Side-chain substitutions in a minibinder against DgoK1

The site on DgoK1, a putative 2-dehydro-3-deoxygalactonokinase from Alphaproteobacteria, posed a problem of mixed chemistry. Small nonpolar patches lay among arginines, carboxylates and polar loops, so a binder had to cover them while compensating the neighbouring groups for the water it displaced.

Target sequence: MSYTVAGDWGTSNLRLYRIEDGAVVDRVAGPGIGDLGGQTPEQVLRGALAGWRETSEPRAIHLCGMVGSRNGWIEIPYVDCPADPATWAAGSARAMVDRIPVTIGAGLACTRGSGAPDVMRGEETQIFGAVALMPELASGRHLIALPGTHSKWATVEDGRVTGFQTFVTGELFALLRRHSTLTRAAADDGEPEDEAIGFDAGLDRIAEGGHLLGALFETRAAQLRTGASGRWALGFLSGLVIGAEIAEILPAATGTITLIGDPALADRYGRALAARGLGATVHTGEACALAGLALLETP

Starting design, a helical minibinder of 85 residues: MEDIDSFLNQLEFQAQGFGEERAEEVKRLVKELRENVGDPEKARELIDRLIEIFKAEANAEDDIEVFDELFNAVDYLYLLRKEFS

In silico complex, binder last:
Amino acid sequence: MSYTVAGDWGTSNLRLYRIEDGAVVDRVAGPGIGDLGGQTPEQVLRGALAGWRETSEPRAIHLCGMVGSRNGWIEIPYVDCPADPATWAAGSARAMVDRIPVTIGAGLACTRGSGAPDVMRGEETQIFGAVALMPELASGRHLIALPGTHSKWATVEDGRVTGFQTFVTGELFALLRRHSTLTRAAADDGEPEDEAIGFDAGLDRIAEGGHLLGALFETRAAQLRTGASGRWALGFLSGLVIGAEIAEILPAATGTITLIGDPALADRYGRALAARGLGATVHTGEACALAGLALLETP
Amino acid sequence: MEDIDSFLNQLEFQAQGFGEERAEEVKRLVKELRENVGDPEKARELIDRLIEIFKAEANAEDDIEVFDELFNAVDYLYLLRKEFS
């Protein structure tokens, strides 16, 4: 069967999909573009595809993500917002691996209302994919969130990404969890339920008017003065940082938010949004990424 | 539908970075979990082993983005386990 390859090549991960007649029939992982272990991007891609190529060559390879960054394989200029799928796809770059055409999707850039610049590279593919999968997103104004290490909140108007904002919430949480004194418990003490209770407490703390920097230390203070468990503290910290992110987007939020991402993180964001009276629909990153990569297929 | 199948695919992707032995173990565990969703006691046992593996790998991970992603997987495994209690 004739096939194409779709891929998301980020800093930390390479994910490749074998596509036959519009359906995923196999998956292969590889190293992210940030650490190729002395190999070139071509060598890594060749190695990852070797099993599939034993029987036939793919017609094309479509990629997104940090592979297109300055420090990736081929630097691709950002496409400026407002951007629709056609304008975005036109900004893609082409390369070759062993005579197989490779298309790499561009990232997006915007200037926020404050005048501050923002960029994404990889998330746009999922956003355009979501619009392709869900016809209701193609008209009117919608807010699409991609929770992650660098969360993105994009405004989509009539199928065009008109602007977006990046929050380093996942990275901040991970750094604080691993390296700060706020949660430096020697053991993972407490029950799993404590984490959920802590999470809700962190959300409430911000909703009641707490400011993030001051509230962060309450994570540690509660452990020292009230006997809060380590699991409670991790939940509380997560609730504070996610709550603070939600508080910043809340003035622009109406109706139902579209969430794209990992199930556990999307669950936490959905709970945070519900606490603020907002609904959410959740979609997997894989489904949205595949739909977006399909938009790069050349006529 | 719950995105259980998509999540299990994600676990297999992540496990390829754990070394051959652990990648094979995760692949086997995921296969068995898919086959045993109707047996809550067995499902919980398989999920507990996955939690053990992913926590160990997360704690050994130097890349902050991968660390975060692995613990997000652990968090969802806890939620999934609760559905089989």
């Amino acid at each position: 069967m004739s096939y194409t390859v779709a891929g998301d090549w980020g800093t930390s991960n390479l994910r490749l999909y074998r596509i036959e007649d519009g359906a995923v029939v196999d998956r292969v992982a590889g190293p992210g573009i940030g650490d190729l272990g002395g190999q070139t991007p071509e060598q890594v891609l060749r190695g990852a595809l070797a099993g599939w190529r034993e029987t036939s060559e793919p017609r094309a390879i479509h990629l997104c993500g940090m592979v297109g960054s300055r420090n990736g394989w081929i630097e691709i200029p950002y496409v400026d917002c407002p951007a629709d799928p056609a304008t975005w796809a036109a900004g893609s770059a082409r390369a070759m691996v062993d005579r197989i055409p490779v298309t790499i999707g561009a990232g997006l850039a915007c200037t926020r209302g404050s005048g501050a610049p923002d960029v994404m590279r990889g998330e746009e593919t999922q956003i355009f994919g979501a619009v392709a999968l869900m016809p209701e997103l193609a008209s009117g104004r919608h807010l699409i969130a991609l929770p992650g290490t660098h969360s993105k909140w994009a405004t989509v108007e009539d199928g065009r990404v008109t602007g977006f904002q990046t929050f380093v919430t996942g990275e901040l949480f991970a750094l604080l969890r691993r390296h700060s004194t706020l949660t430096r418990a020697a053991a993972d003490d407490g029950e799993p339920e404590d984490e959920a209770i802590g999470f809700d407490a962190g959300l409430d703390r911000i909703a009641e008017g707490g400011h993030l920097l001051g509230a962060l230390f309450e994570t540690r203070a509660a452990q020292l003065r009230t006997g809060a468990s380590g699991r409670w503290a991790l939940g509380f910290l997560s609730g504070l940082v996610i709550g603070a992110e939600i508080a910043e987007i809340l003035p622009a939020a109406t109706g139902t938010i579209t969430l794209i991402g990992d199930p556990a993180l999307a669950d936490r964001y959905g709970r945070a949004l519900a606490a603020r009276g907002l609904g959410a629909t959740v979609h997997t990153g894989e489904a949205c990424a595949l739909a977006g990569l399909a938009l790069l297929e050349t006529p | 539908m719950e995105d259980i199948d998509s999540f299990l695919n994600q676990l297999e992707f992540q496990a390829q970075g754990f070394g051959e032995e652990r990648a094979e173990e995760v692949k086997r565990l995921v296969k068995e979990l898919r086959e045993n969703v109707g047996d809550p006691e067995k499902a919980r046992e398989l999920i507990d082993r996955l939690i053990e593996i992913f926590k160990a790998e997360a704690n050994a991970e130097d890349d902050i983005e991968v660390f975060d992603e692995l613990f997000n997987a652990v968090d969802y495994l806890y939620l999934l386990r609760k559905e089989f209690s």

Every structure and outcome here reflects a computer prediction of the interface, and none was measured at the bench. Each round altered the best design so far, called the reference, and was compared with it.

Round 1. If the binder took on E69->Y, its engagement with the target was predicted to be preserved. The glutamate, on binder helix 4, had hydrogen-bonded to target N13, and tyrosine kept that bond while laying its ring against the same residue. Binder Q10 also gained a hydrogen bond to target D262. These additions brought no clear advantage, and E69 stayed.

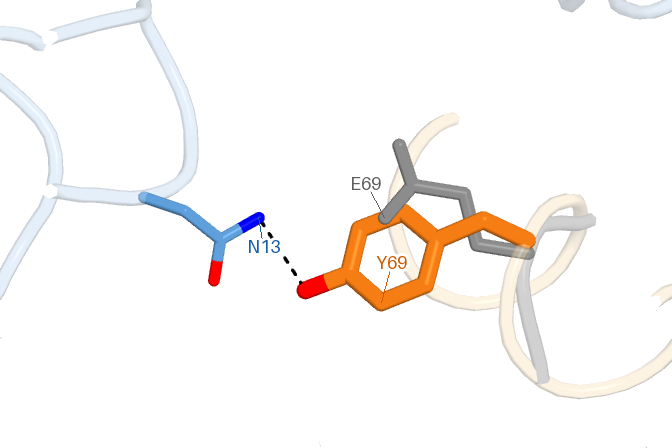
E69->Y beside target N13, with the old side chain in gray, the new one in orange and the target in blue. Only one of the repeated predictions is pictured each time, with dashes for its possible hydrogen bonds; the discussion ignores those that don't recur across predictions.

Round 2. I64->M weakened predicted binding. The isoleucine on helix 4 had rested against target A174 and L175, whereas the methionine variant could not be placed with confidence. A compact, branched side chain may suit this nonpolar patch better than a longer, flexible one. I64 was kept.

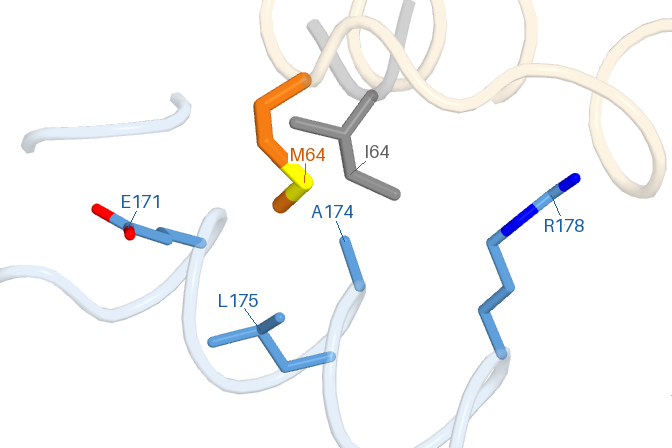
I64->M with target E171, A174, L175 and R178.

Round 3. When D75->V was computed against the reference, the outcome was negative for binding. The aspartate on helix 4 had sat near the like charge of target E195 but also formed a salt bridge with target R268. Valine gave no reliable pose, so I could only infer that the bridge was worth more than relief from the repulsion, or that valine suited the helix poorly. D75 remained.

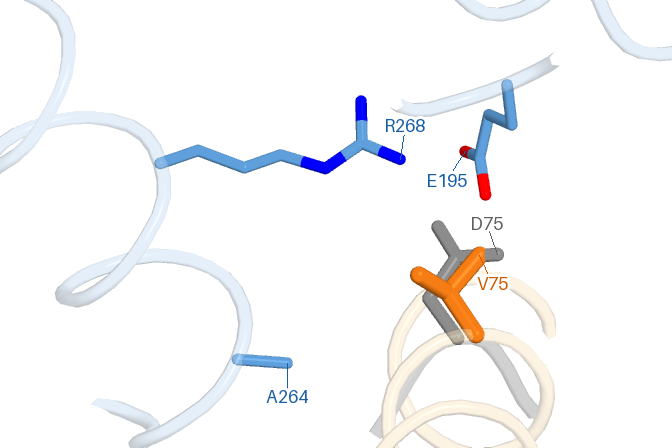
D75->V with target E195, A264 and R268.

Round 4. The binder bearing E2->Y was predicted to stick to the target far better than the reference. Neither residue at this loop position near the binder's amino terminus made a persistent target contact. Binder Q10 gained a hydrogen bond to target D262, but that bond had appeared in round 1 without benefit, so the contacts did not explain the gain. The variant became the reference.

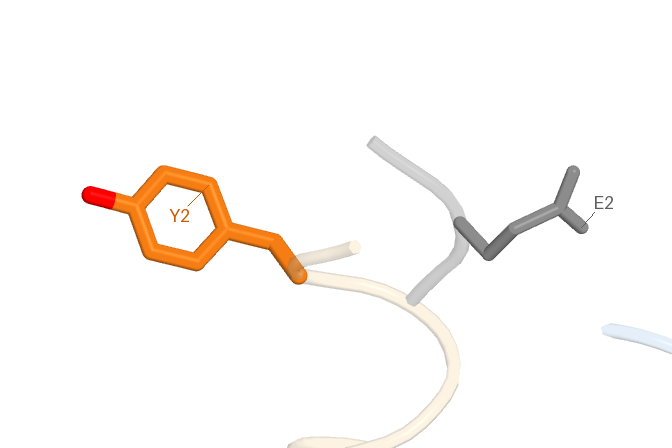
E2->Y, with the old binder superposed on the new pose and no target residue near enough to draw.

Round 5. With V66->R in place, the binder roughly matched the reference in predicted binding. Valine on helix 4 had only grazed target S12, while arginine hydrogen-bonded to its backbone and leaned on target N13. Binder Q16 gained contacts with target R27 and V28, but binder Q10 lost its bond to target D262. The cost of ordering a long side chain may have offset the gains, and V66 was retained.

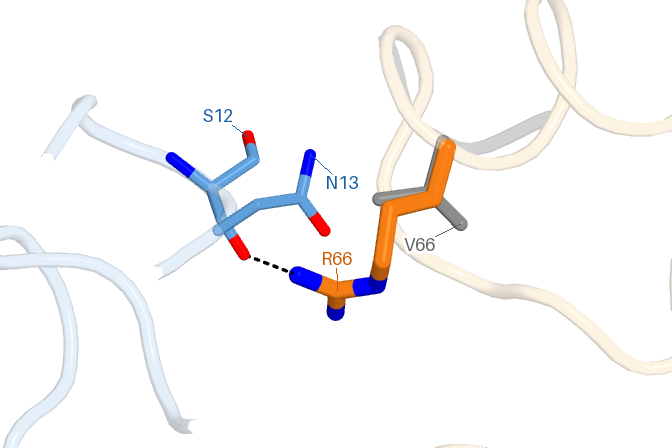
V66->R beside target S12 and N13.

Round 6. The grip of the variant carrying D68->S and Y76->F, both on helix 4, was predicted to loosen. The aspartate had hydrogen-bonded to target T149 and lain against A174, and the shorter serine scarcely reached either. Phenylalanine preserved the tyrosine's packing against target P263 and A264, while elsewhere binder N9 left target R27. I suspected the serine, although the paired change could not establish that. Neither substitution was kept.

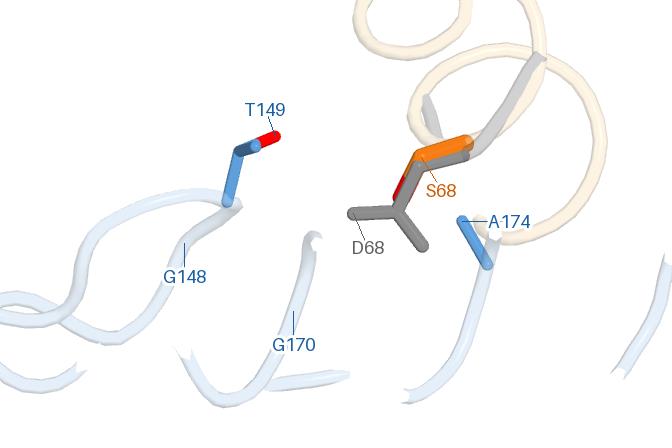
D68->S with target G148, T149, G170 and A174.

Round 7. If the binder took on F13->W and D68->N, its engagement was expected to be impaired. Tryptophan on helix 1 covered the same target strand residues as phenylalanine: R15, Y17, R27, V28 and A29. Asparagine kept the bond to target T149 and added one to the backbone of G170. Although helix 4 gained contacts, binder F7, N9 and Q10 lost theirs with target P263, R27 and D262, respectively. The larger ring may have shifted helix 1, or the charge at binder position 68 may have mattered. The reference stood.

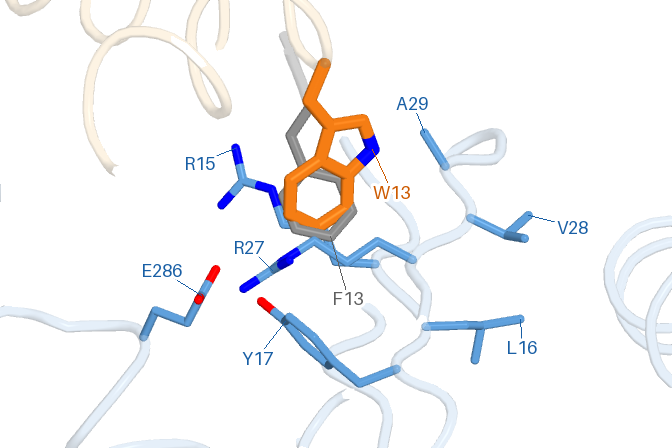
F13->W among target residues including R15, Y17, R27, V28 and A29.

Round 8. N9->E together with E65->N greatly weakened predicted binding. In the reference, N9 on helix 1 lay against target R27, and E65 on helix 4 hydrogen-bonded to target S12. Asparagine might have been too short for that bond, but without a trustworthy pose or separate variants, the loss could not be assigned to either substitution. Both were dropped.

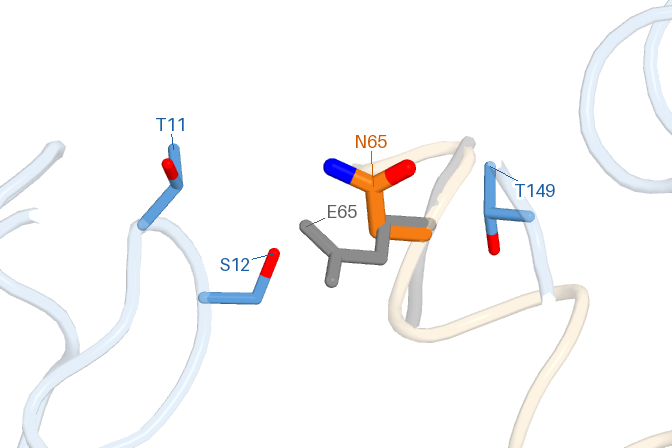
E65->N with target T11, S12 and T149.

Round 9. Computed against the reference, L79->R came out negative for binding. Leucine on helix 4 had packed against target D267, and arginine turned that contact into a salt bridge. Its binder neighbour Y78, however, lost a hydrogen bond to target R231. Exposed ion pairs often barely repay the cost of shedding water, and this one may not have covered what was lost. L79 stayed.

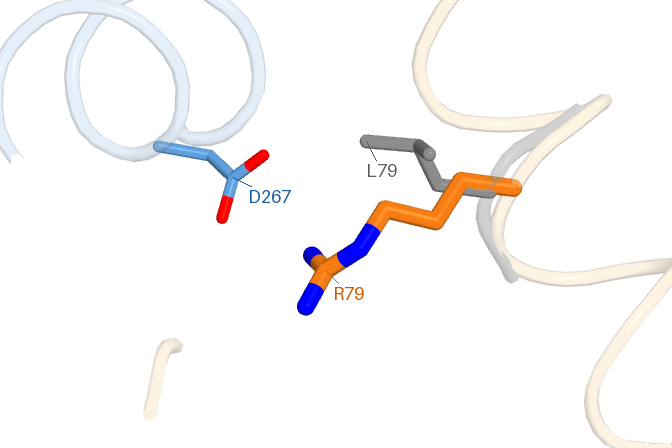
L79->R beside target D267.

Round 10. The binder bearing G17->L was modelled as holding the target better than the reference. Glycine on helix 1 had made no lasting contact, whereas leucine reached target A29 and G30. Binder Q16 also engaged target V28 and the R27 backbone, and binder N72 settled against target D262. Leucine probably covered an unused patch, and may also have steadied the helix, since glycine is a poor helix former. The substitution was carried forward alongside Y2.

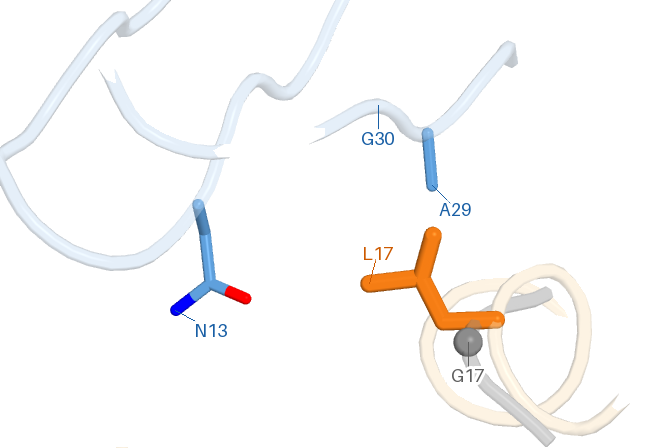
G17->L with target N13, A29 and G30.

Round 11. With F67->Y and F71->H in place on helix 4, predicted binding was about level with the reference. Tyrosine lay against target A174, R177 and R178 as phenylalanine had, and histidine kept the packing against R177 while adding a hydrogen bond to it. Meanwhile, a salt bridge from binder D75 to target R177 disappeared, as did packing by binder N72 and Y78. The exchange seemed roughly even, and the reference was unchanged.

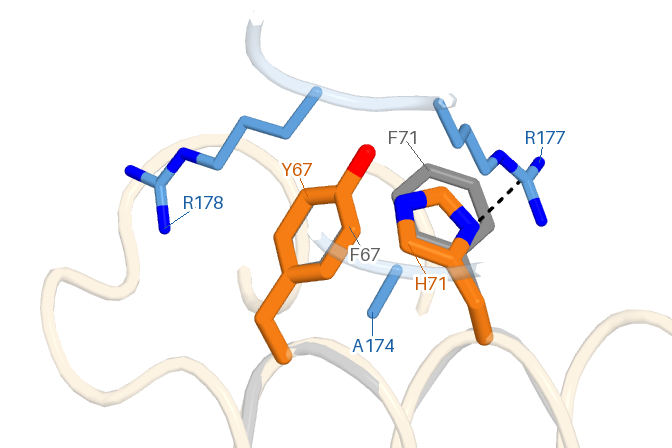
F67->Y and F71->H with target A174, R177 and R178.

Round 12. The computed grip of the F67->R variant loosened sharply. The ring had rested on target A174, R177 and R178, and with arginine no dependable binding arrangement emerged. The likely trouble was the loss of aromatic packing, combined with a positive charge brought close to the target's arginines. The substitution was discarded.

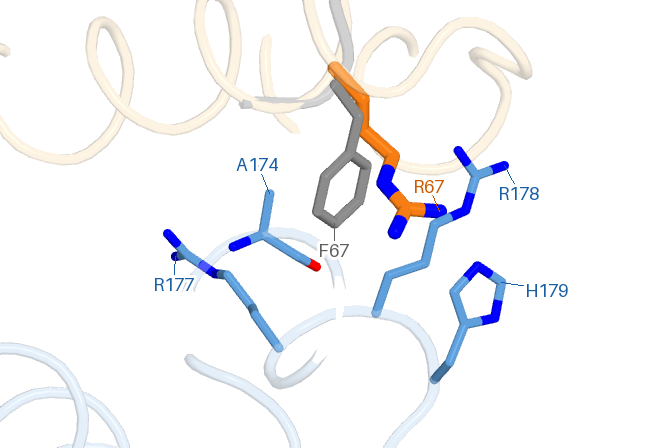
F67->R, with the variant superposed on the earlier design's pose, beside target A174, R177, R178 and H179.

Round 13. If the binder took on F13->M and F67->Y, its engagement was predicted to be enhanced. Methionine kept target R15, Y17 and R27 but gave up V28 and A29, which binder Q16 and L17 still covered. Tyrosine preserved the packing on target A174, R177 and R178, and binder D75 again lost its bridge to R177. A flexible side chain may have fitted beside L17 more easily than a ring. Still, neither substitution was tried alone, so the credit belonged to the pair, and both entered the reference.

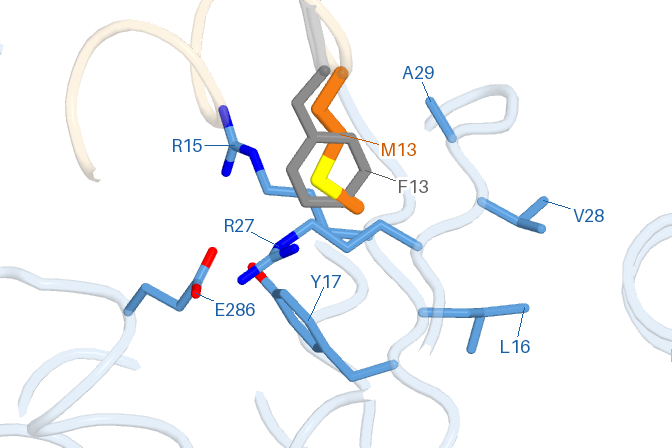
F13->M among target residues including R15, Y17, R27, V28 and A29.

Round 14. Q10->R weakened modelled binding. In this reference the glutamine on helix 1 only brushed target D262 and P263. Arginine formed a salt bridge with D262, and binder L79 gained contact with target A264, but binder F7 and N72 came away from target P263 and L265, respectively. As in round 9, a new ion pair apparently failed to make up for disturbed contacts nearby. Q10 was kept.

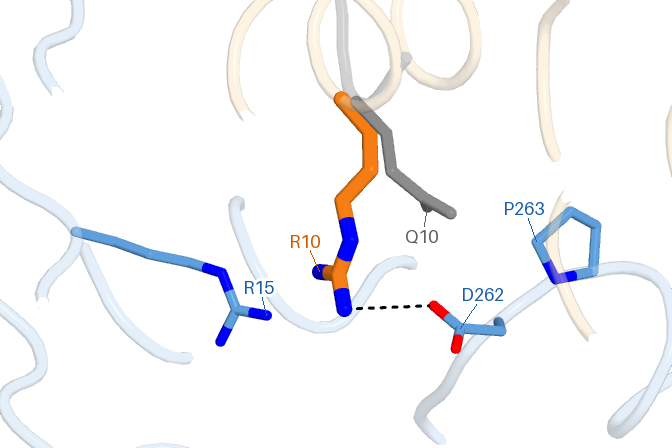
Q10->R with target R15, D262 and P263.

The best design overall came from round 13 and carried E2->Y, F13->M, G17->L and F67->Y. Its predicted binding was far better than that of the starting design, and its interface was modelled with confidence. In this model binder Y2 lay against target P263 and T284, a possible clue to round 4.

Final sequence: MYDIDSFLNQLEMQAQLFGEERAEEVKRLVKELRENVGDPEKARELIDRLIEIFKAEANAEDDIEVYDELFNAVDYLYLLRKEFS

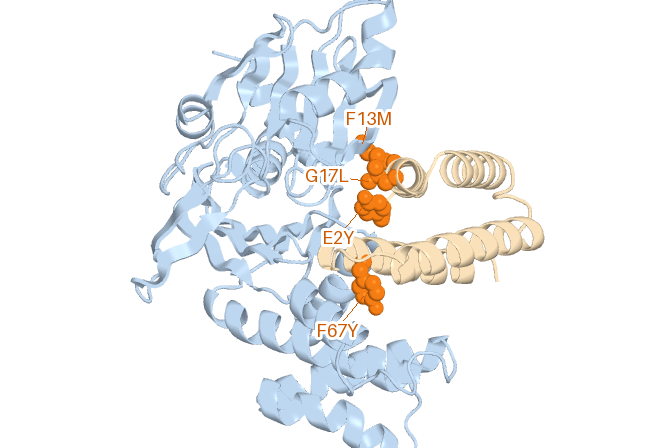
The whole final complex, with the target in pale blue, the binder in pale orange and the side chains that differ from the start as orange spheres.

Taken together, the predictions favored a binder that gripped this target mainly through helices 1 and 4, with tyrosine at loop position 2. On helix 1 they favored aliphatic side chains against the target's strands, namely leucine at 17 and methionine at 13 (the latter tried only with Y67), while Q16 bonded to the target backbone. On helix 4 they favored isoleucine at 64 against target A174 and L175, an aromatic ring at 67 against target R177 and R178, and aspartate at 75 opposite target R268. Binder E65 and D68, bonded to target S12 and T149, also looked worth keeping, although that evidence came from paired substitutions. Binder positions 66, 69 and 71 tolerated the changes tried. The predictions argued against a positive charge at binder position 67, against arginines at 10 and 79 that gained salt bridges at the expense of neighbouring contacts, and, less certainly, against a larger ring at 13.